# Mutating a minibinder against a Clostridiaceae DUF3892 protein

The surface that the binder covered lay across several strands of the target, their connecting loops and a neighbouring helix. It mixed hydrophobic side chains, mainly isoleucines, with acidic residues and exposed backbone. The target was a DUF3892 domain-containing protein from Clostridiaceae, and the binder was a helical minibinder of 91 residues.

Target sequence: MKSLKIEKLIKDGEKNIIGYELNTGSIIDNEQAVYMIKKGELSGVRIVCDEKGKEKIEGRDFNLENLPEVK

Starting binder sequence: SKRRVRRELRRFLRKLRKAARKGYGKKRILRDGERFTRRVDPKASKEMAEKTAEFYYDEGKKRTKNQKELIEYLMRKARRYARVRLRAVSN

In silico complex, binder last:
Amino acid sequence: MKSLKIEKLIKDGEKNIIGYELNTGSIIDNEQAVYMIKKGELSGVRIVCDEKGKEKIEGRDFNLENLPEVK
Amino acid sequence: SKRRVRRELRRFLRKLRKAARKGYGKKRILRDGERFTRRVDPKASKEMAEKTAEFYYDEGKKRTKNQKELIEYLMRKARRYARVRLRAVSN
Repeated sequence: MKSLKIEKLIKDGEKNIIGYELNTGSIIDNEQAVYMIKKGELSGVRIVCDEKGKEKIEGRDFNLENLPEVK
Repeated sequence: SKRRVRRELRRFLRKLRKAARKGYGKKRILRDGERFTRRVDPKASKEMAEKTAEFYYDEGKKRTKNQKELIEYLMRKARRYARVRLRAVSN
């Protein structure tokens, strides 16, 4: 079974990450990405919480911010 | 194209407003959402588009008290999703 992975970042004009391109070419926003991680549908990433309980996506063995941006 | 994304967003928003006026249920809202998703994300499989529509619907049901609020929630999420697509589409 082929695992879904985040391959590229989609950023707004202020360089905030607003979505992701998957290895299938399909695009999801931040909320859907969190949901998919919680369901085990995205590989190589995890959810971490800051001190205020805000959920963020991190690469397990890589720096997510180093992924190329969709242009 | 960006024009296609904007056109499909307007179409879907009209369908959601109609659902609020006519009291259309979950099945029709999910069908319209799946179609919208595939039309703005042509690389999404039917299964992925169905999951996307179901995700937003289910989250809306948890966060809202009635169908009017659910529809407003879905309209906000459709606009956000389209904005992400617009940033990803070059022409």

All structures and outcomes here were computed, so they are plausible predictions that no measurement has verified. Each mutant was made from, and compared with, the best design up to that point, called the parent sequence. Mutated positions always belong to the binder.

## D to Y at position 41, T to N at 52, R to D at 87

Relative to the parent sequence, these three mutations were predicted to make a far poorer binder. In the parent, loop residue D41 hydrogen-bonded to the target's S26 and I27 backbone, T52 in helix 3 to target Q32, and R87 in helix 4 to the target's K11 backbone. The mutant could not be placed reliably on the target. An aspartate near target D12 may have been repelled, but no single mutation could be blamed.

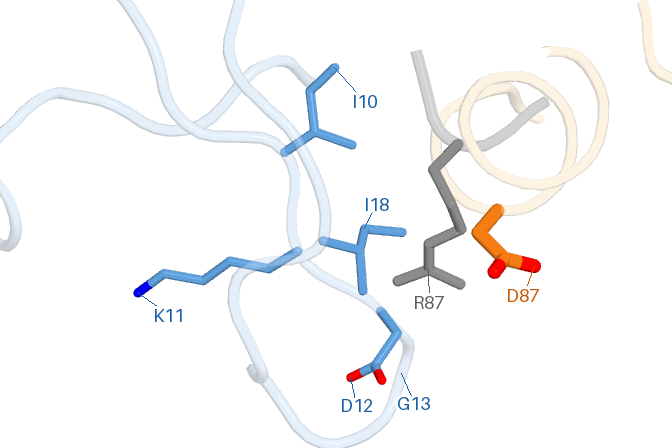
R to D at position 87 beside target I10, K11, D12 and I18, with the old side chain in gray, the new one in orange and target residues in blue. Only one of the repeated predictions is pictured each time, with dashes for its possible hydrogen bonds; some don't hold up in repeat predictions, and the text doesn't count them.

## S to A at position 90

Predicted affinity after S to A at position 90 was essentially unchanged. This loop serine near the binder's C-terminus only grazed target K71, and alanine made no lasting contact. The hydroxyl apparently contributed little.

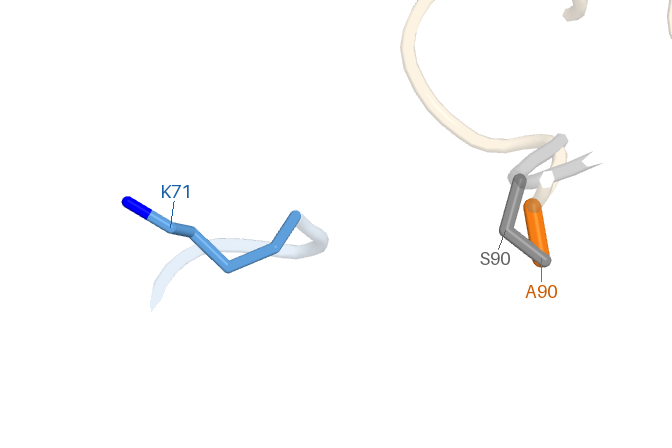
S to A at position 90, shown with target K71.

## F to S at position 55

F to S at position 55 was annotated as affinity-reducing in the model. From helix 3, the phenylalanine lay against E31, Q32 and Y35 of the target helix, whereas serine reached only Y35. Added contact between binder K51 and target E41 did not compensate. A broad ring probably covered this helix face better than a small polar group could.

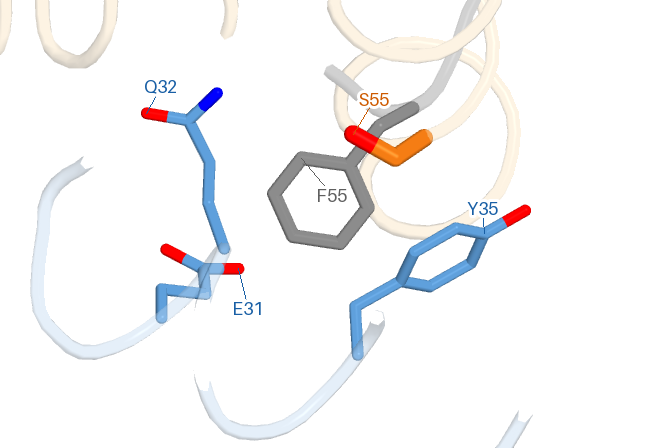
F to S at position 55, shown with target E31, Q32 and Y35.

## Y to W at position 56

With Y to W at position 56, the binder's modelled hold on the target stayed about the same. The tyrosine, in helix 3, hydrogen-bonded to target D29. Tryptophan gave up that bond but rested against target D29, E31 and Q32, so wider contact may have offset the lost polar interaction.

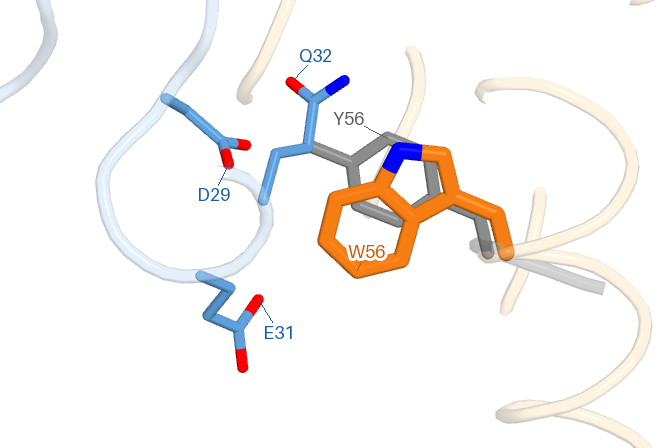
Y to W at position 56, shown with target D29, E31 and Q32.

## M to Y at position 48

The prediction was that M to Y at position 48 greatly weakened binding. The methionine in helix 3 touched target M36, while tyrosine met target S26 instead. A rigid ring may have fitted poorly in a space that a flexible chain could adapt to.

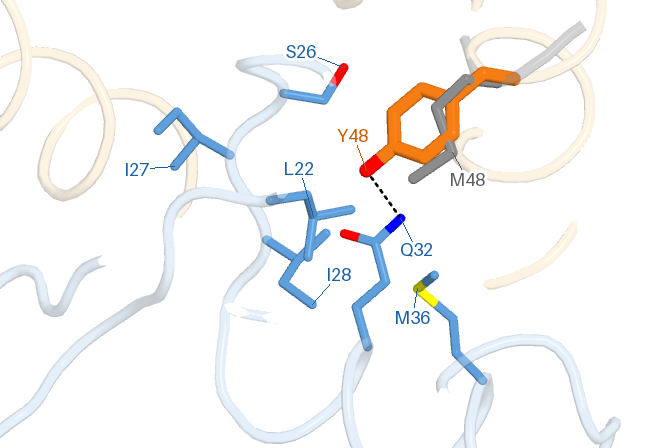
M to Y at position 48, shown with target S26, I27, I28, Q32 and M36.

## D to Y at position 41, T to S at 52, Y to R at 56

Compared with the parent sequence, this combination gave a much poorer predicted binder. It altered residues that hydrogen-bonded to target S26 and I27 (D41), Q32 (T52) and D29 (Y56), and the model found no dependable binding arrangement. Like the earlier triple mutant, it replaced both D41 and T52, which cast suspicion on those changes without separating them.

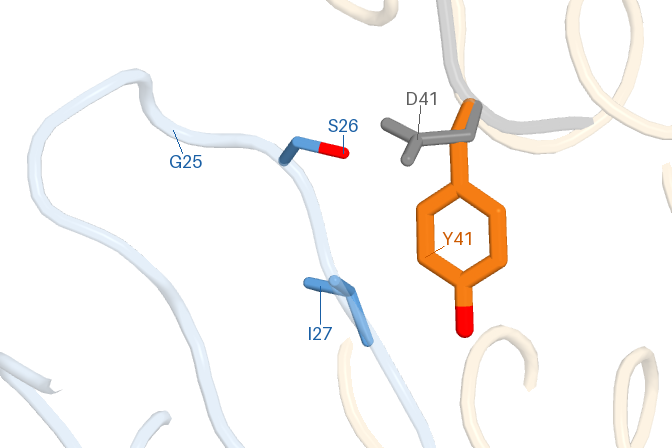
D to Y at position 41, with the mutant laid onto the parent's pose beside target G25, S26 and I27.

## A to L at position 88

After A to L at position 88, computed affinity was reduced. The alanine in helix 4 lay just within reach of target I10, I27 and V70, and leucine made fuller contact with them. However, binder Y81 lost its hydrogen bond to the target's I27 backbone. Although leucine suited the hydrophobic patch chemically, its bulk may have shifted the helix.

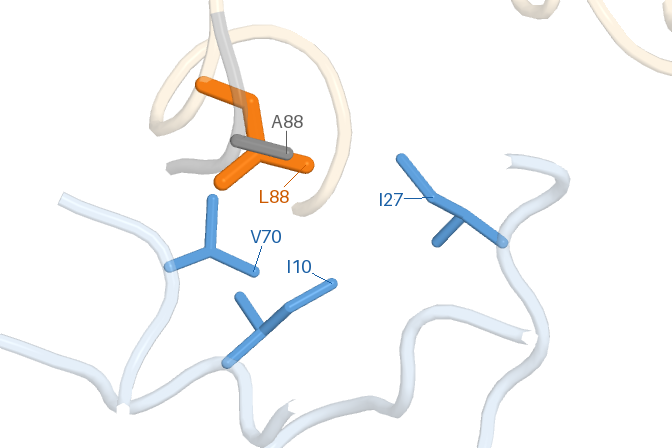
A to L at position 88, shown with target I10, I27 and V70.

## R to G at position 85

The model marked R to G at position 85 as affinity-enhancing. The arginine in helix 4 leaned on target I27, which glycine only brushed, and binder D41 now settled against that isoleucine. Removing a long, charged side chain from a hydrophobic spot may have let the binder seat more closely, outweighing glycine's usual cost in a helix. This mutant became the parent sequence.

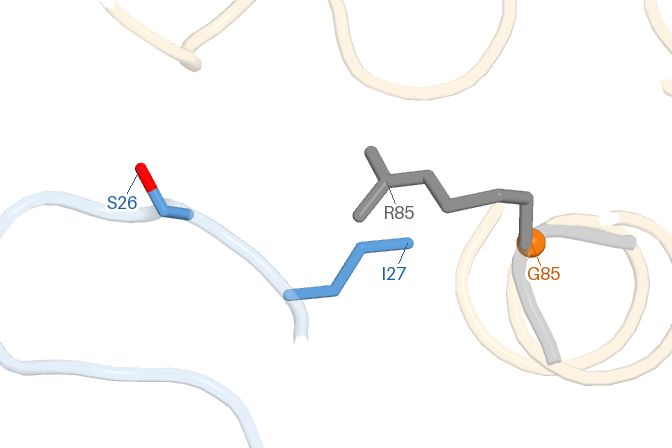
R to G at position 85, shown with target S26 and I27.

## R to K at position 87

With R to K at position 87, the predicted grip on the target hardly changed. Lysine kept the arginine's contacts with target I10 and D12 but lacked its hydrogen bond to the target's K11 backbone. That bond seemed dispensable as long as a long, positive side chain remained beside the acidic loop.

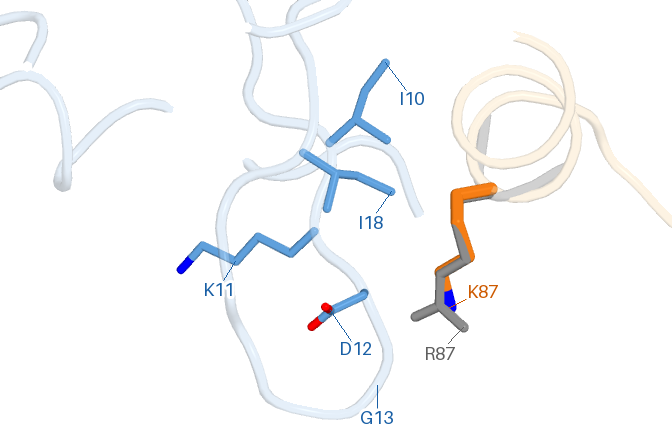
R to K at position 87, shown with target I10, K11, D12 and I18.

## S to W at position 90

S to W at position 90 was expected to weaken binding severely. Neither residue kept a stable contact with the target, and the only other change was that binder A88 gained contact with target I10. The contacts did not explain this result.

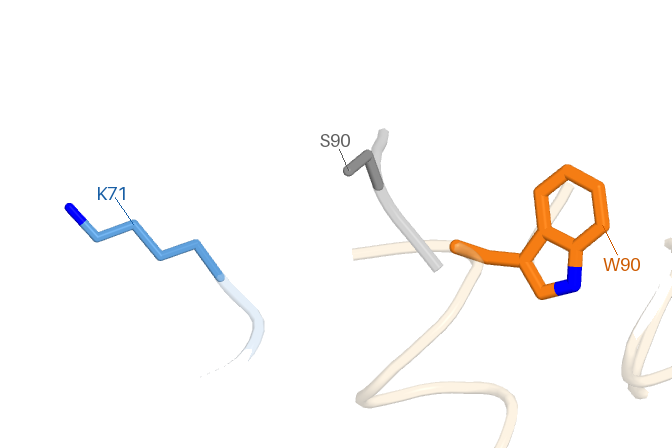
S to W at position 90, shown with target K71.

## R to Q at position 83, V to S at 84, R to Q at 87

Relative to the parent sequence, these helix 4 mutations made a poorer binder in the model. Position 83 exchanged a salt bridge with target D12 for contact with target I18. Position 84 kept target I10 but lost I18, and position 87 kept I10 but lost D12 and the K11 backbone bond. Binder D41, Y81 and A88 also lost interactions with target S26 or I27. Positive charge and hydrophobic surface were removed together, so their effects could not be separated.

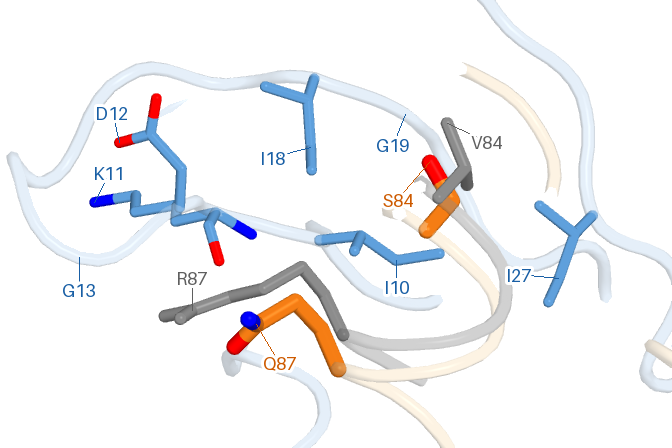
R to Q at position 87 and V to S at position 84, shown with target I10, K11, D12, I18 and I27.

## Y to F at position 81

Predicted affinity after Y to F at position 81 was improved. The tyrosine in helix 4 lay against target I27 and hydrogen-bonded to its backbone, and phenylalanine retained only the nonpolar contact. A partly buried hydroxyl must shed water, and this bond may not have repaid that cost. The mutation was carried forward in the parent sequence.

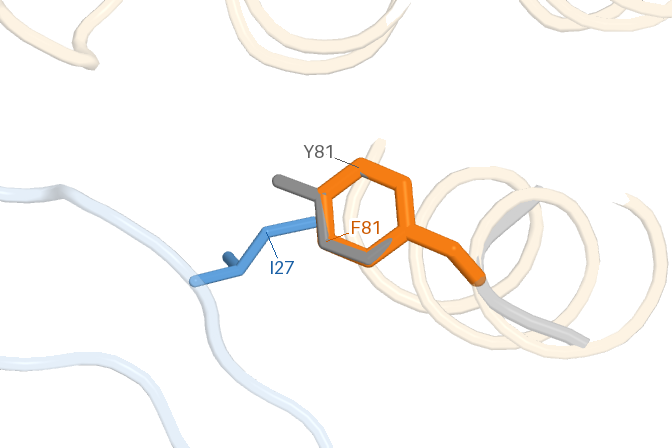
Y to F at position 81, shown with target I27.

## R to Y at position 80

The computed annotation for R to Y at position 80 was affinity-reducing. The arginine in helix 4 formed a salt bridge with target E31. Tyrosine instead hydrogen-bonded to the target's I18 backbone and touched I18 and D29, while binder Y56 gained contact with target D29. These additions brought no net benefit, perhaps because a bulky ring suited this acidic area less than a flexible polar chain.

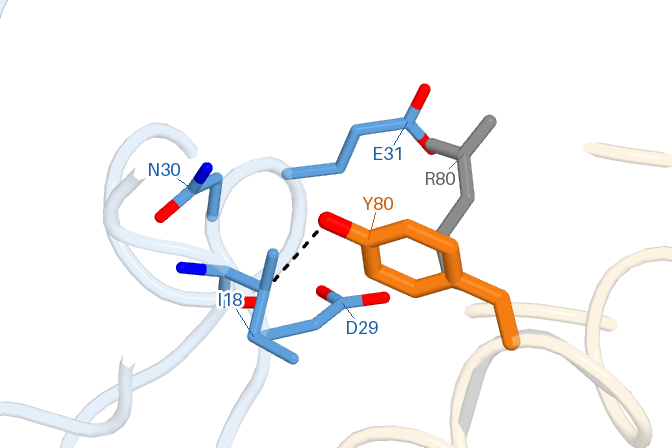
R to Y at position 80, shown with target I18, D29, N30 and E31.

## K to L at position 43, Y to R at 56, R to Q at 80

With these three mutations, the binder's modelled hold on the target tightened. Leucine at loop position 43 kept the lysine's contact with target G25 and added S26. At position 56, the hydrogen bond to target D29 became a salt bridge, and the arginine also lay along target Q32 and hydrogen-bonded to it. Q80 gave up the salt bridge to target E31 and scarcely reached that residue.

Elsewhere, binder K77, F81 and V84 gained contact with target E31, Q32 and G19 respectively, while binder F55 lost Q32. Pairing arginine with aspartate was chemically sensible, but the gain belonged to the set as a whole. All three mutations entered the parent sequence.

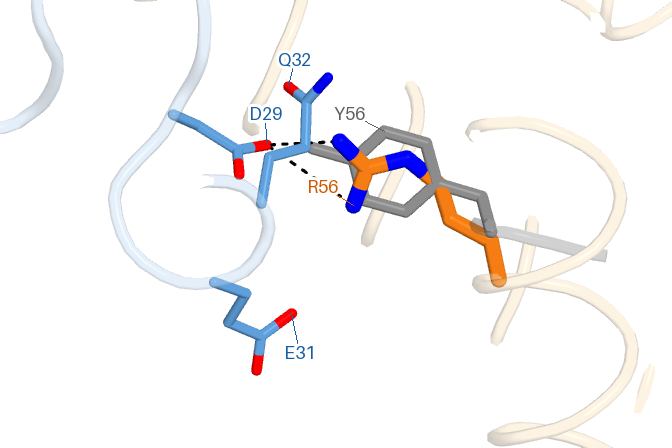
Y to R at position 56, shown with target D29, E31 and Q32.

## F to R at position 81

The model suggested that F to R at position 81 weakened binding. Phenylalanine touched target I27 and Q32. Arginine kept I27 and restored the hydrogen bond to its backbone, but lost Q32. Binder R56 lost its bond to target Q32 and binder V84 lost target G19 and I27, although binder A88 gained target I10. Both tyrosine and arginine made the backbone bond and both fared worse than phenylalanine, suggesting that the site preferred a nonpolar group.

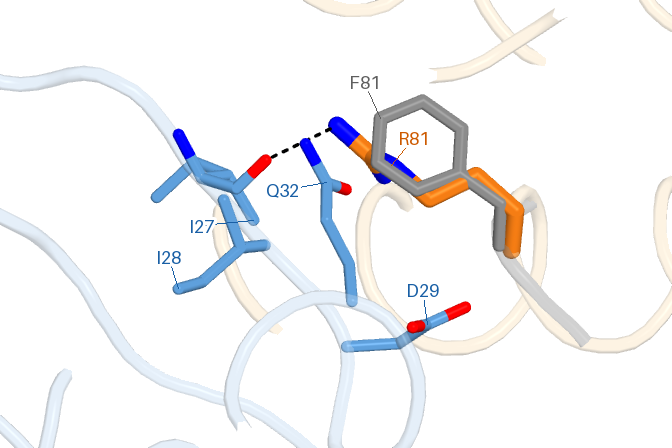
F to R at position 81, shown with target I27, I28, D29 and Q32.

## V to A at position 84

Against the parent sequence, V to A at position 84 produced a far poorer predicted binder. The valine nestled among target I10, I18, G19, I27 and D29, whereas alanine only skimmed the isoleucines. Removing two methyl groups probably left a gap in the hydrophobic centre of the interface, consistent with the earlier decline of the mutant carrying serine here.

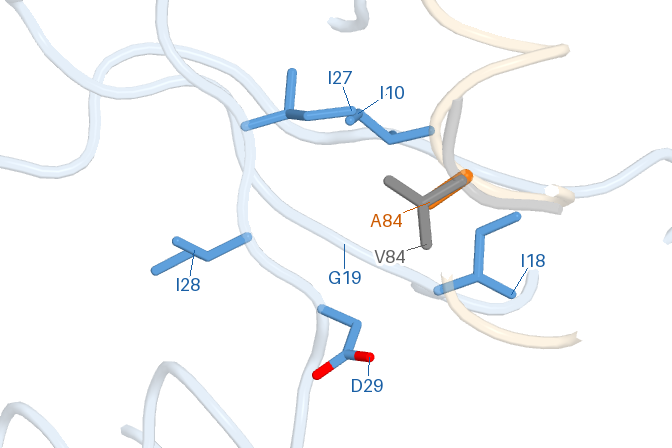
V to A at position 84, shown with target I10, I18, G19, I27 and D29.

## K to L at position 51, F to V at 55, G to N at 85

After these three mutations, computed affinity fell sharply. Position 51 in helix 3 lost its salt bridge to target E41, leaving leucine loosely near target K39 and E41. V55 kept target Y35 but lost E31. N85 pressed on target I27, while binder D41 and V84 lost contact with it, and V84 also lost target G19. The changes at 55 and 85 echoed earlier observations, but their individual shares remained unknown.

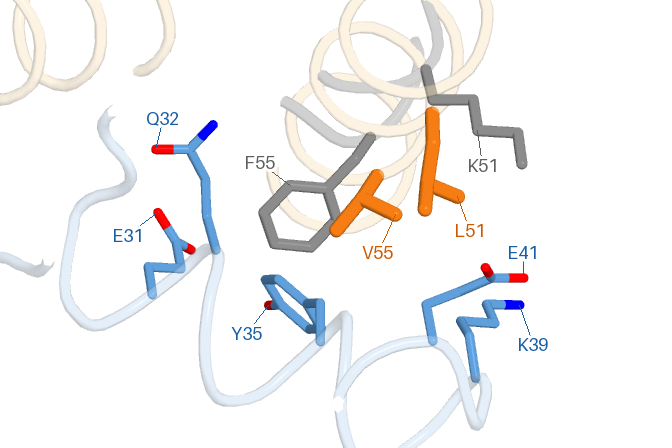
K to L at position 51 and F to V at position 55, shown with target E31, Q32, Y35, K39 and E41.

## R to G at position 56

R to G at position 56 was classed as affinity-reducing by the model. Glycine retained none of the arginine's interactions with target D29 and Q32. Binder K77 took over a salt bridge to D29 and binder F55 regained Q32, but K77 lost close contact with target E31 and binder F81 lost Q32. The position seemed to need a side chain long enough to reach the target, and glycine may also have destabilized helix 3.

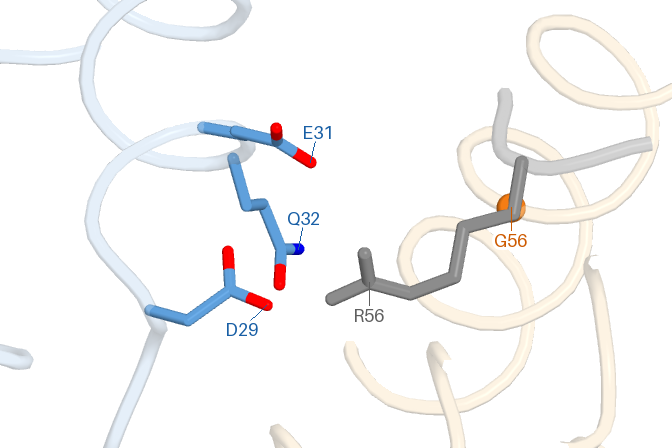
R to G at position 56, shown with target D29, E31 and Q32.

## M to Y at position 48 in the updated parent sequence

With M to Y at position 48, the predicted hold on the target loosened. In this parent, methionine only lightly touched target L22, S26, I27 and I28. Tyrosine hydrogen-bonded to the target's I27 backbone and Q32 and rested on I28. These richer contacts did not account for the decline, though tyrosine had now fared worse than methionine in both backgrounds.

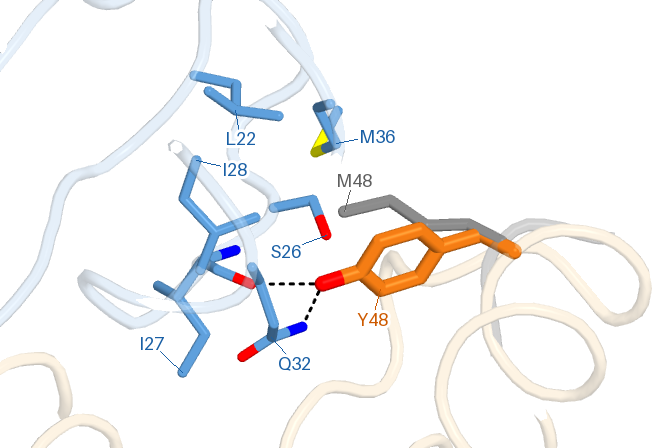
M to Y at position 48, shown with target L22, S26, I27, I28 and Q32.

## The resulting design

The best design carried K to L at position 43, Y to R at 56, R to Q at 80, Y to F at 81 and R to G at 85. It was predicted to bind far better than the starting sequence, and its interface was modelled with confidence.

Final binder sequence: SKRRVRRELRRFLRKLRKAARKGYGKKRILRDGERFTRRVDPLASKEMAEKTAEFRYDEGKKRTKNQKELIEYLMRKARQFARVGLRAVSN

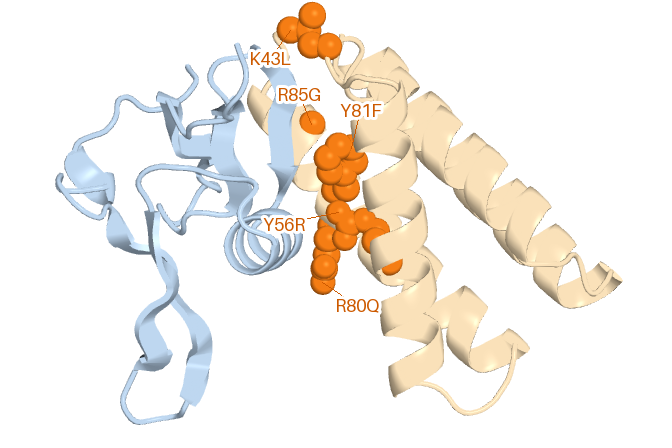
The whole final complex, with the target in pale blue, the binder in pale orange and side chains that differ from the start as orange spheres.

## What this target wants from a binder

The predictions favored a close, nonpolar fit between helix 4 and the target's I10, I18 and I27. Binder V84 was central to it, supported by phenylalanine at 81, while glycine at 85 and alanine at 88 did better than the larger residues tried there.

Against the target helix, the model favored a large ring at binder position 55, covering E31 and Y35, and a long side chain at 56, where arginine engaged D29 and Q32. Positive binder residues bordered the target's acidic groups, with K51 at E41, K77 at E31 and arginine or lysine at 87 beside D12. Binder D41 and T52 supplied hydrogen bonds and seemed worth keeping, although they, like K51 and the newly introduced L43 and Q80, were changed only in combinations.

The predictions argued against shrinking positions 55, 56 or 84, placing polar groups at 81, and introducing tyrosine at 48 or 80 or tryptophan at 90. An extra hydrogen bond or a larger contact area did not reliably raise predicted affinity, and matching each side chain's size and polarity to its site appeared to matter more.